Scientist: What is the target?

Colleague: A ParB N-terminal domain-containing protein from Enterobacterales, possibly just one domain of it. The site spans strands, loops and helical residues, mixing charged side chains with a hydrophobic patch.

Scientist: The target sequence is MIKYCFNDKSVSFKLADLTYTKKLPTNFQISKKYTQIKSTILAIGLVEPILVFIDRTDNSVKILDGHLRVEALKDLGEDKVNCLISTTYDTYTPNKKLTG

The starting antibody Fv is VH: EVQLVESGPALVKPTQTLTLTCSFSGFSSSTTGIDISWIRQPPGKALEWLALISLGSKSDYITYSSSLKTRLTISKDTSKSQVVLTMTNMDPVDTATYYCARTRYFGGGGFSGLDLWGRGTLVTVSS VL: QPVLTQPPSASGTPGQRVTISCSGSSSIIILFIISWYQQVPGTAPKLLIYGNNKRPSGVPDRFSGSKSATSASLAISGLQSEDEADYYCAARDILNGGAWVFGGGTKLTVL

How do they meet?

Colleague: All structures and binding outcomes here are model predictions, not assay measurements. With each chain numbered sequentially, the heavy chain lies against target Lys14, Ala16 and Glu78 to Lys80. The light chain covers target Asp17, Ile54 and the loop leading into Asn59.

Scientist: What do heavy p.Gly33Tyr and p.Tyr105Ile do?

Colleague: The design ranks worse. Gly33's backbone hydrogen-bonds to target Asp79, and Tyr105 rests against target Lys14 and Ala16. The variant has no reliable pose, so crowding at 33 and losing the ring at 105 are only possible causes.

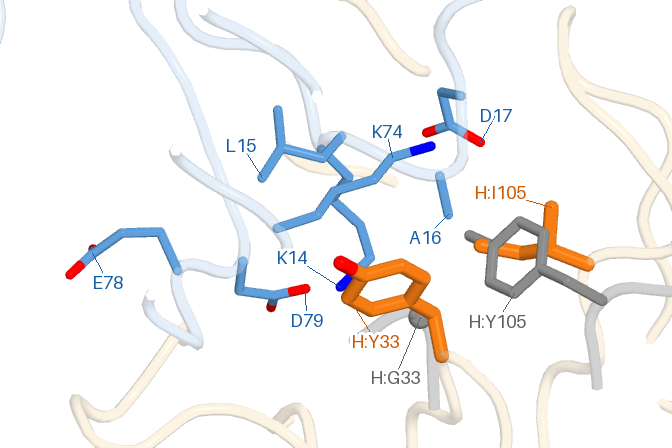
Heavy p.Tyr105Ile and p.Gly33Tyr near target Lys14, Ala16 and Asp79, with old side chains gray, new ones orange and target residues blue. Only one of the repeated predictions is pictured each time, with dashes for its possible hydrogen bonds; the text counts only contacts that most of the models share.

Scientist: And heavy p.Gly56Arg with p.Gly109Phe?

Colleague: They are expected to hurt. Gly56 grazes target Asp79, and Gly109 skims target Ala16 to Thr19. The variant's placement is uncertain; either large side chain may lack room.

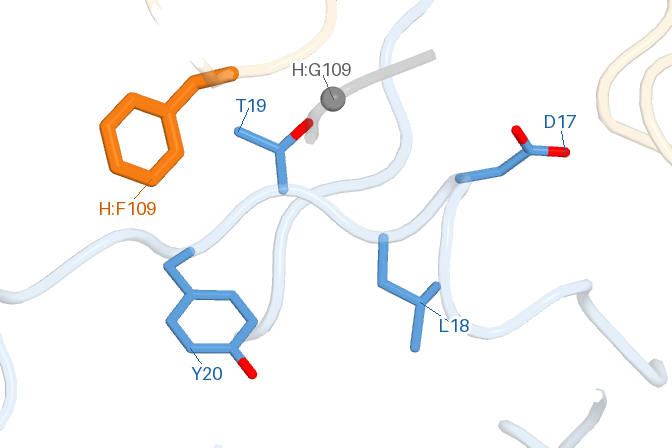
Heavy p.Gly109Phe beside target Asp17 to Tyr20.

Scientist: How does heavy p.Ser54Ala fare?

Colleague: It ranks worse. Alanine lacks the hydroxyl that bonds to target Asp79, and no dependable pose emerges.

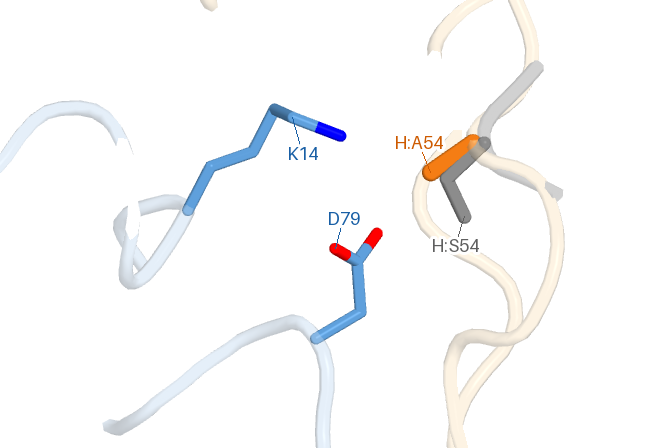
Heavy p.Ser54Ala, laid onto the earlier pose, near target Lys14 and Asp79.

Scientist: What about light p.Ile94Leu?

Colleague: That swap is expected to hurt. Ile94 fits against target Asp17, Ser60 and Val61, while the leucine design cannot be placed confidently. The two are equally large, so branching may matter.

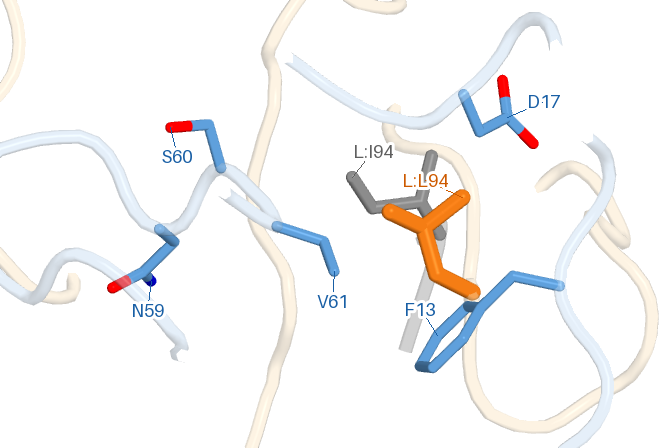
Light p.Ile94Leu near target Asp17, Ser60 and Val61.

Scientist: And heavy p.Ser54Gly?

Colleague: It ranks better and becomes the incumbent. The hydrogen bond to target Asp79 goes, leaving glycine just brushing Lys14 and Asp79, and light Leu31 leaves target Arg56. Alanine also lacks the hydroxyl, so the benefit probably comes from glycine's flexibility or smaller size.

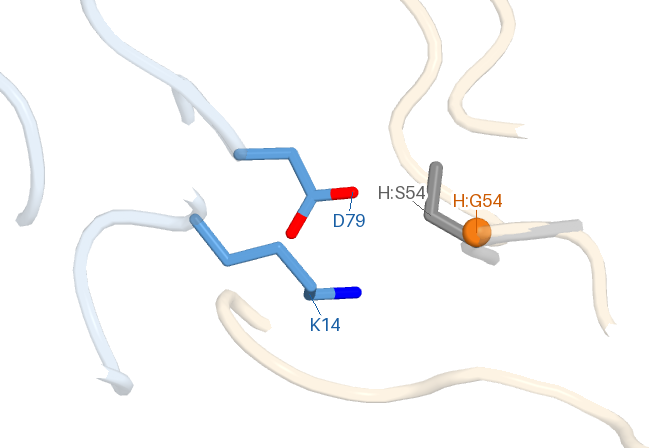
Heavy p.Ser54Gly beside target Lys14 and Asp79.

Scientist: What happens with heavy p.Tyr61His?

Colleague: The design ranks far worse. Tyr61 lies against target Lys14 and Lys80, whose long aliphatic stems suit an aromatic face. Histidine yields no trustworthy pose, perhaps because its ring is smaller and more polar.

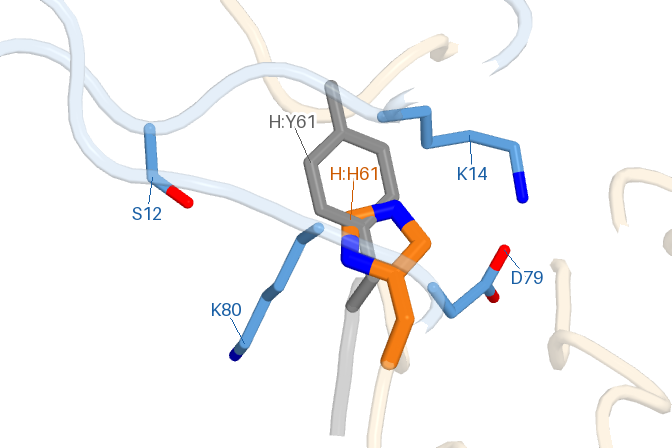
Heavy p.Tyr61His near target Lys14 and Lys80.

Scientist: How about heavy p.Lys58Arg with light p.Leu31Lys?

Colleague: This ranks far better, and both swaps enter the incumbent. Arg58 keeps lysine's packing and salt bridge with target Glu78, adding a hydrogen bond to the backbone of target Leu76. Light Leu31 only grazes target Asn59, whereas Lys31 settles against Asp58. Both plausibly suit these acidic spots, though this design cannot divide the credit.

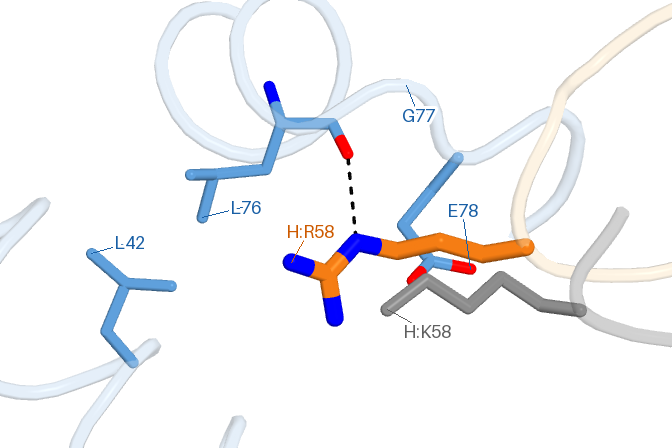
Heavy p.Lys58Arg beside target Leu76, Gly77 and Glu78.

Scientist: And light p.Lys31Arg with p.Ile94Gly?

Colleague: They are expected to hurt badly. The pose changes: instead of meeting target Asp58 and Asp17, both positions engage target Glu48, Arg31 through a salt bridge and Gly94 through its backbone. Those bonds apparently do not replace the earlier fit.

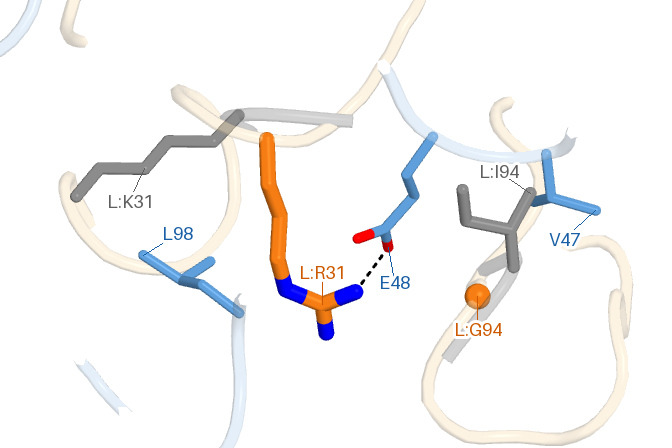
Light p.Lys31Arg and p.Ile94Gly near target Glu48, with the old binder laid onto the new pose.

Scientist: What of heavy p.Tyr61Phe with light p.Ile28Val?

Colleague: It ranks about the same, so the incumbent stays. Phe61 still covers target Lys14 and Lys80 and also touches Asp79, suggesting the ring matters more than the hydroxyl. Val28 retains the backbone hydrogen bond to target Asn59.

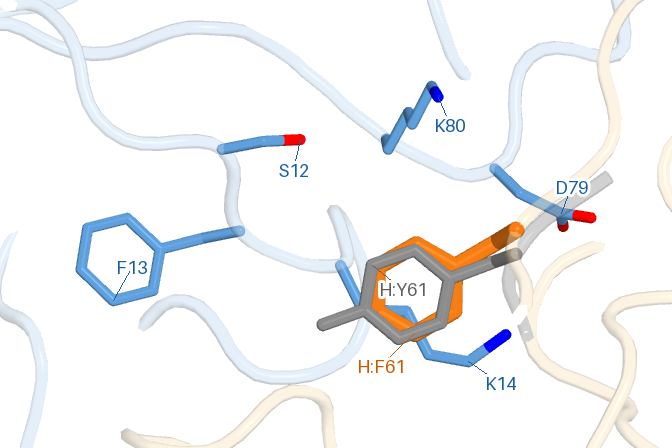
Heavy p.Tyr61Phe near target Lys14, Asp79 and Lys80.

Scientist: How do heavy p.Phe111Leu and light p.Pro56His do?

Colleague: They are expected to help, and both join the incumbent. Neither position touches the target consistently, before or after, so contacts do not explain the gain.

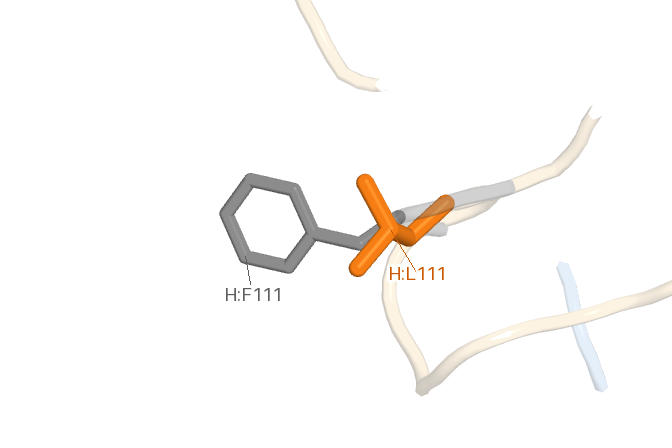
Heavy p.Phe111Leu, with no target residue close enough to draw.

Scientist: And heavy p.Gly108Asp with light p.Leu95Met?

Colleague: The pair ranks far worse. Where Gly108 skims target Ala16 and Leu18, Asp108 contacts Thr19 and bonds to Tyr20's backbone. Met95 keeps target Phe13 and Ile54 but loses Asn59. Elsewhere, heavy Gly33 switches from target Asp79 to Lys14, heavy Gly110 loses its backbone bond to target Ala16, and light Lys31 leaves target Asp58. These losses seem to outweigh additions such as heavy Tyr105 bonding to target Asp17.

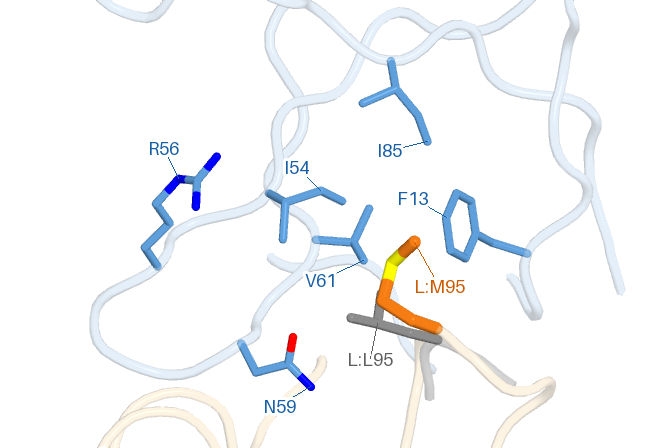
Light p.Leu95Met near target Phe13, Ile54 and Asn59.

Scientist: What about light p.Phe32Tyr and p.Leu95Arg?

Colleague: Far worse is how that design ranks. Phe32 leans on target Asn59, and Leu95 on target Phe13, Ile54 and Asn59. No reliable pose results. A charge on that hydrophobic patch is a plausible cause, but the tyrosine could contribute.

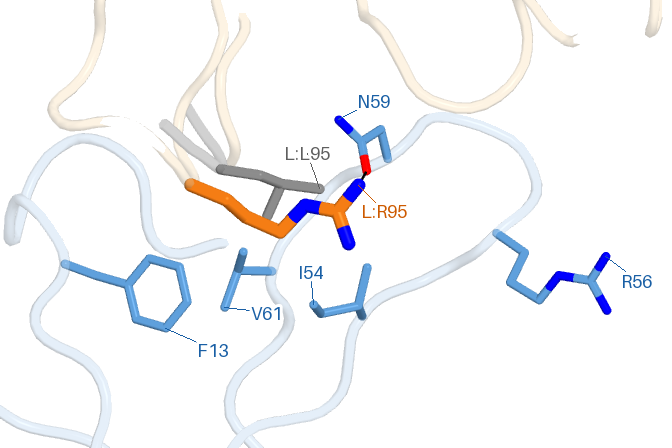
Light p.Leu95Arg near target Phe13, Ile54 and Val61.

Scientist: And heavy p.Tyr61Asn with p.Gly107Ser?

Colleague: These are expected to hurt greatly, and the pose is unresolved. Asparagine removes the ring between target Lys14 and Lys80, consistent with the histidine result, though serine also replaces a glycine that brushes target Ala16.

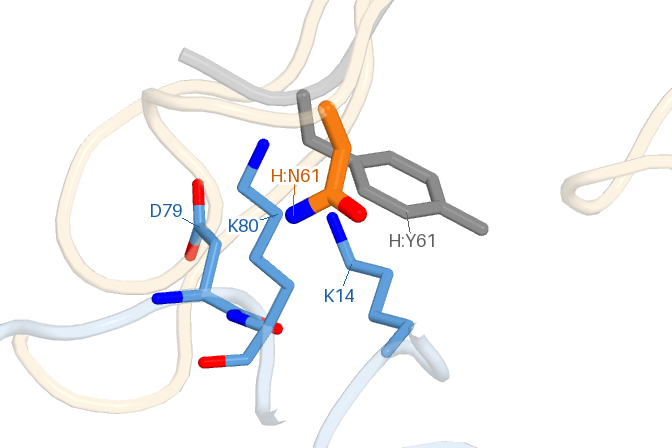
Heavy p.Tyr61Asn, laid onto the earlier pose, near target Lys14 and Lys80.

Scientist: How do heavy p.Gly107Met and p.Gly109Ser fare?

Colleague: They rank worse. Met107 loses the slight touch on target Ala16. Gly109 forms backbone-to-backbone hydrogen bonds with target Ala16 and Leu18, but Ser109 merely grazes Thr19. Despite new packing elsewhere, heavy Gly33 also loses its bond to target Asp79. Close backbone pairing may require glycine.

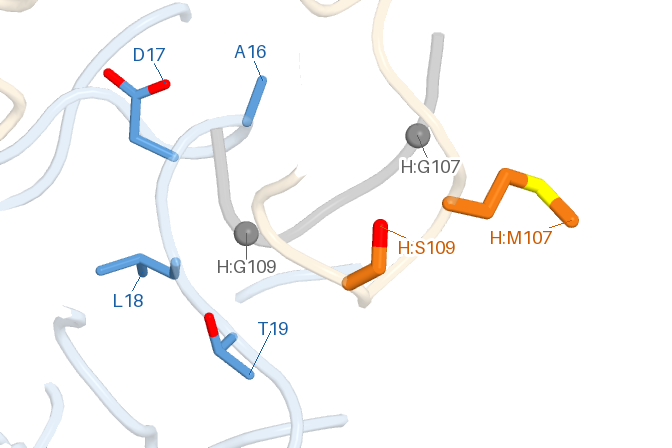
Heavy p.Gly109Ser and p.Gly107Met beside target Ala16 to Thr19.

Scientist: What about heavy p.Gly109Trp with light p.Ile94Lys?

Colleague: The design ranks far worse and has no convincing placement. Tryptophan could obstruct the backbone pairing with target Ala16 and Leu18. Lysine offers target Asp17 an opposite charge but gives up isoleucine's packing shape. Either could be responsible.

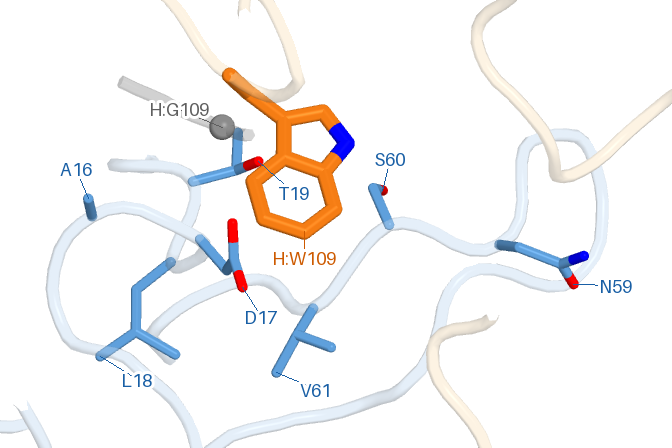
Heavy p.Gly109Trp, laid onto the earlier pose, near target Ala16 to Thr19.

Scientist: And heavy p.Gly108Ser with light p.Leu95Ile?

Colleague: Little change is expected, and neither is kept. Ser108, like glycine, only skims target Ala16 and Leu18, now also brushing Tyr20 and Lys74. Ile95 holds target Ile54 and Asn59 but loses Phe13, while light Lys31 gains contact with Asn59. These modest substitutions seem tolerated.

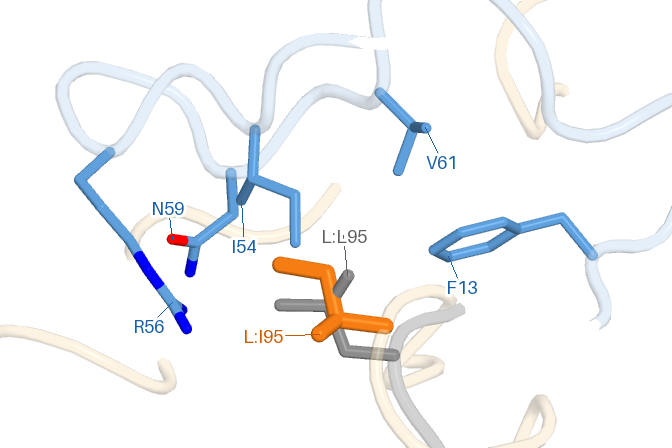
Light p.Leu95Ile near target Phe13, Ile54 and Asn59.

Scientist: What does heavy p.Ser59Asp do?

Colleague: It ranks level with the incumbent, which stays. Serine grazes target Asp79 and Lys80; aspartate grazes only Lys80, without a salt bridge. Heavy Arg58 also loses its packing on target Glu78. A nearby opposite charge appears insufficient by itself.

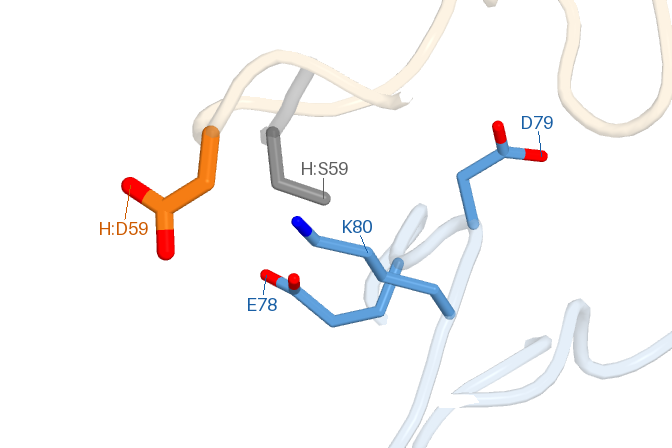
Heavy p.Ser59Asp near target Glu78, Asp79 and Lys80.

Scientist: And light p.Lys31Leu?

Colleague: It is expected to hurt, so lysine stays. Lys31 hydrogen-bonds to the backbone of target Arg56 and lies against Asp58. Leucine touches target Thr57, Asp58 and Asn59 but cannot make that side-chain bond. This isolated reversal suggests that lysine's charged tip contributes.

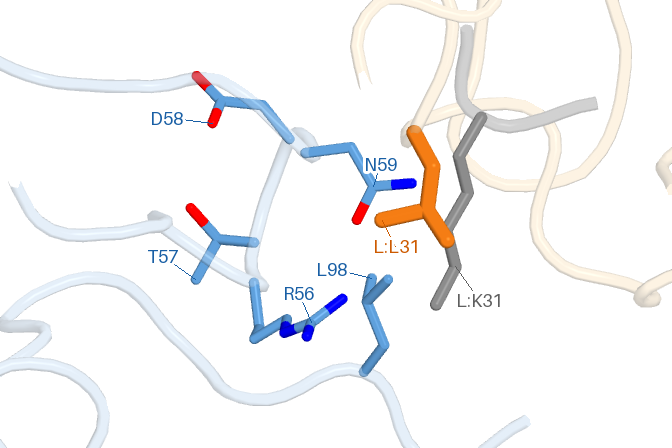
Light p.Lys31Leu beside target Arg56 to Asn59.

Scientist: Which design is best overall?

Colleague: The one carrying heavy p.Ser54Gly, p.Lys58Arg and p.Phe111Leu with light p.Leu31Lys and p.Pro56His. It ranks far better than the start, with a confidently predicted interface.

Its sequence is VH: EVQLVESGPALVKPTQTLTLTCSFSGFSSSTTGIDISWIRQPPGKALEWLALIGLGSRSDYITYSSSLKTRLTISKDTSKSQVVLTMTNMDPVDTATYYCARTRYFGGGGLSGLDLWGRGTLVTVSS VL: QPVLTQPPSASGTPGQRVTISCSGSSSIIIKFIISWYQQVPGTAPKLLIYGNNKRHSGVPDRFSGSKSATSASLAISGLQSEDEADYYCAARDILNGGAWVFGGGTKLTVL

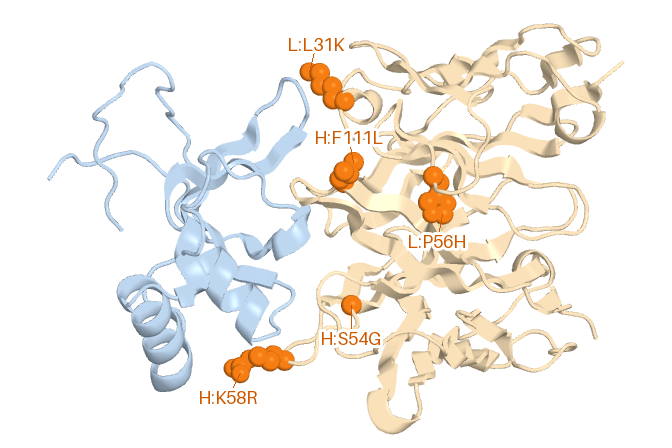
The final complex, with the target pale blue, the binder pale orange and side chains differing from the start as orange spheres.

Scientist: So what does this target want from a binder?

Colleague: The predictions favor positive side chains at its acidic spots: heavy Arg58 at target Glu78, light Lys31 by target Asp58, and light Arg92 at target Asp17. Heavy Asp35 pairs with target Lys14. These last two salt bridges persist from the start, though neither binder residue is varied.

They also favor tyrosine or phenylalanine at heavy 61 across target Lys14 and Lys80, isoleucine at light 94, and leucine or isoleucine at light 95 against target Ile54. Glycine is preferred at heavy 54, and heavy Gly33, Gly109 and Gly110 supply backbone bonds to target Asp79, Ala16 and Leu18.

Avoid smaller polar residues at heavy 61. On weaker evidence from paired swaps, avoid side chains at heavy 33 and 109, charge at light 95, and new contacts that displace the existing backbone bonds.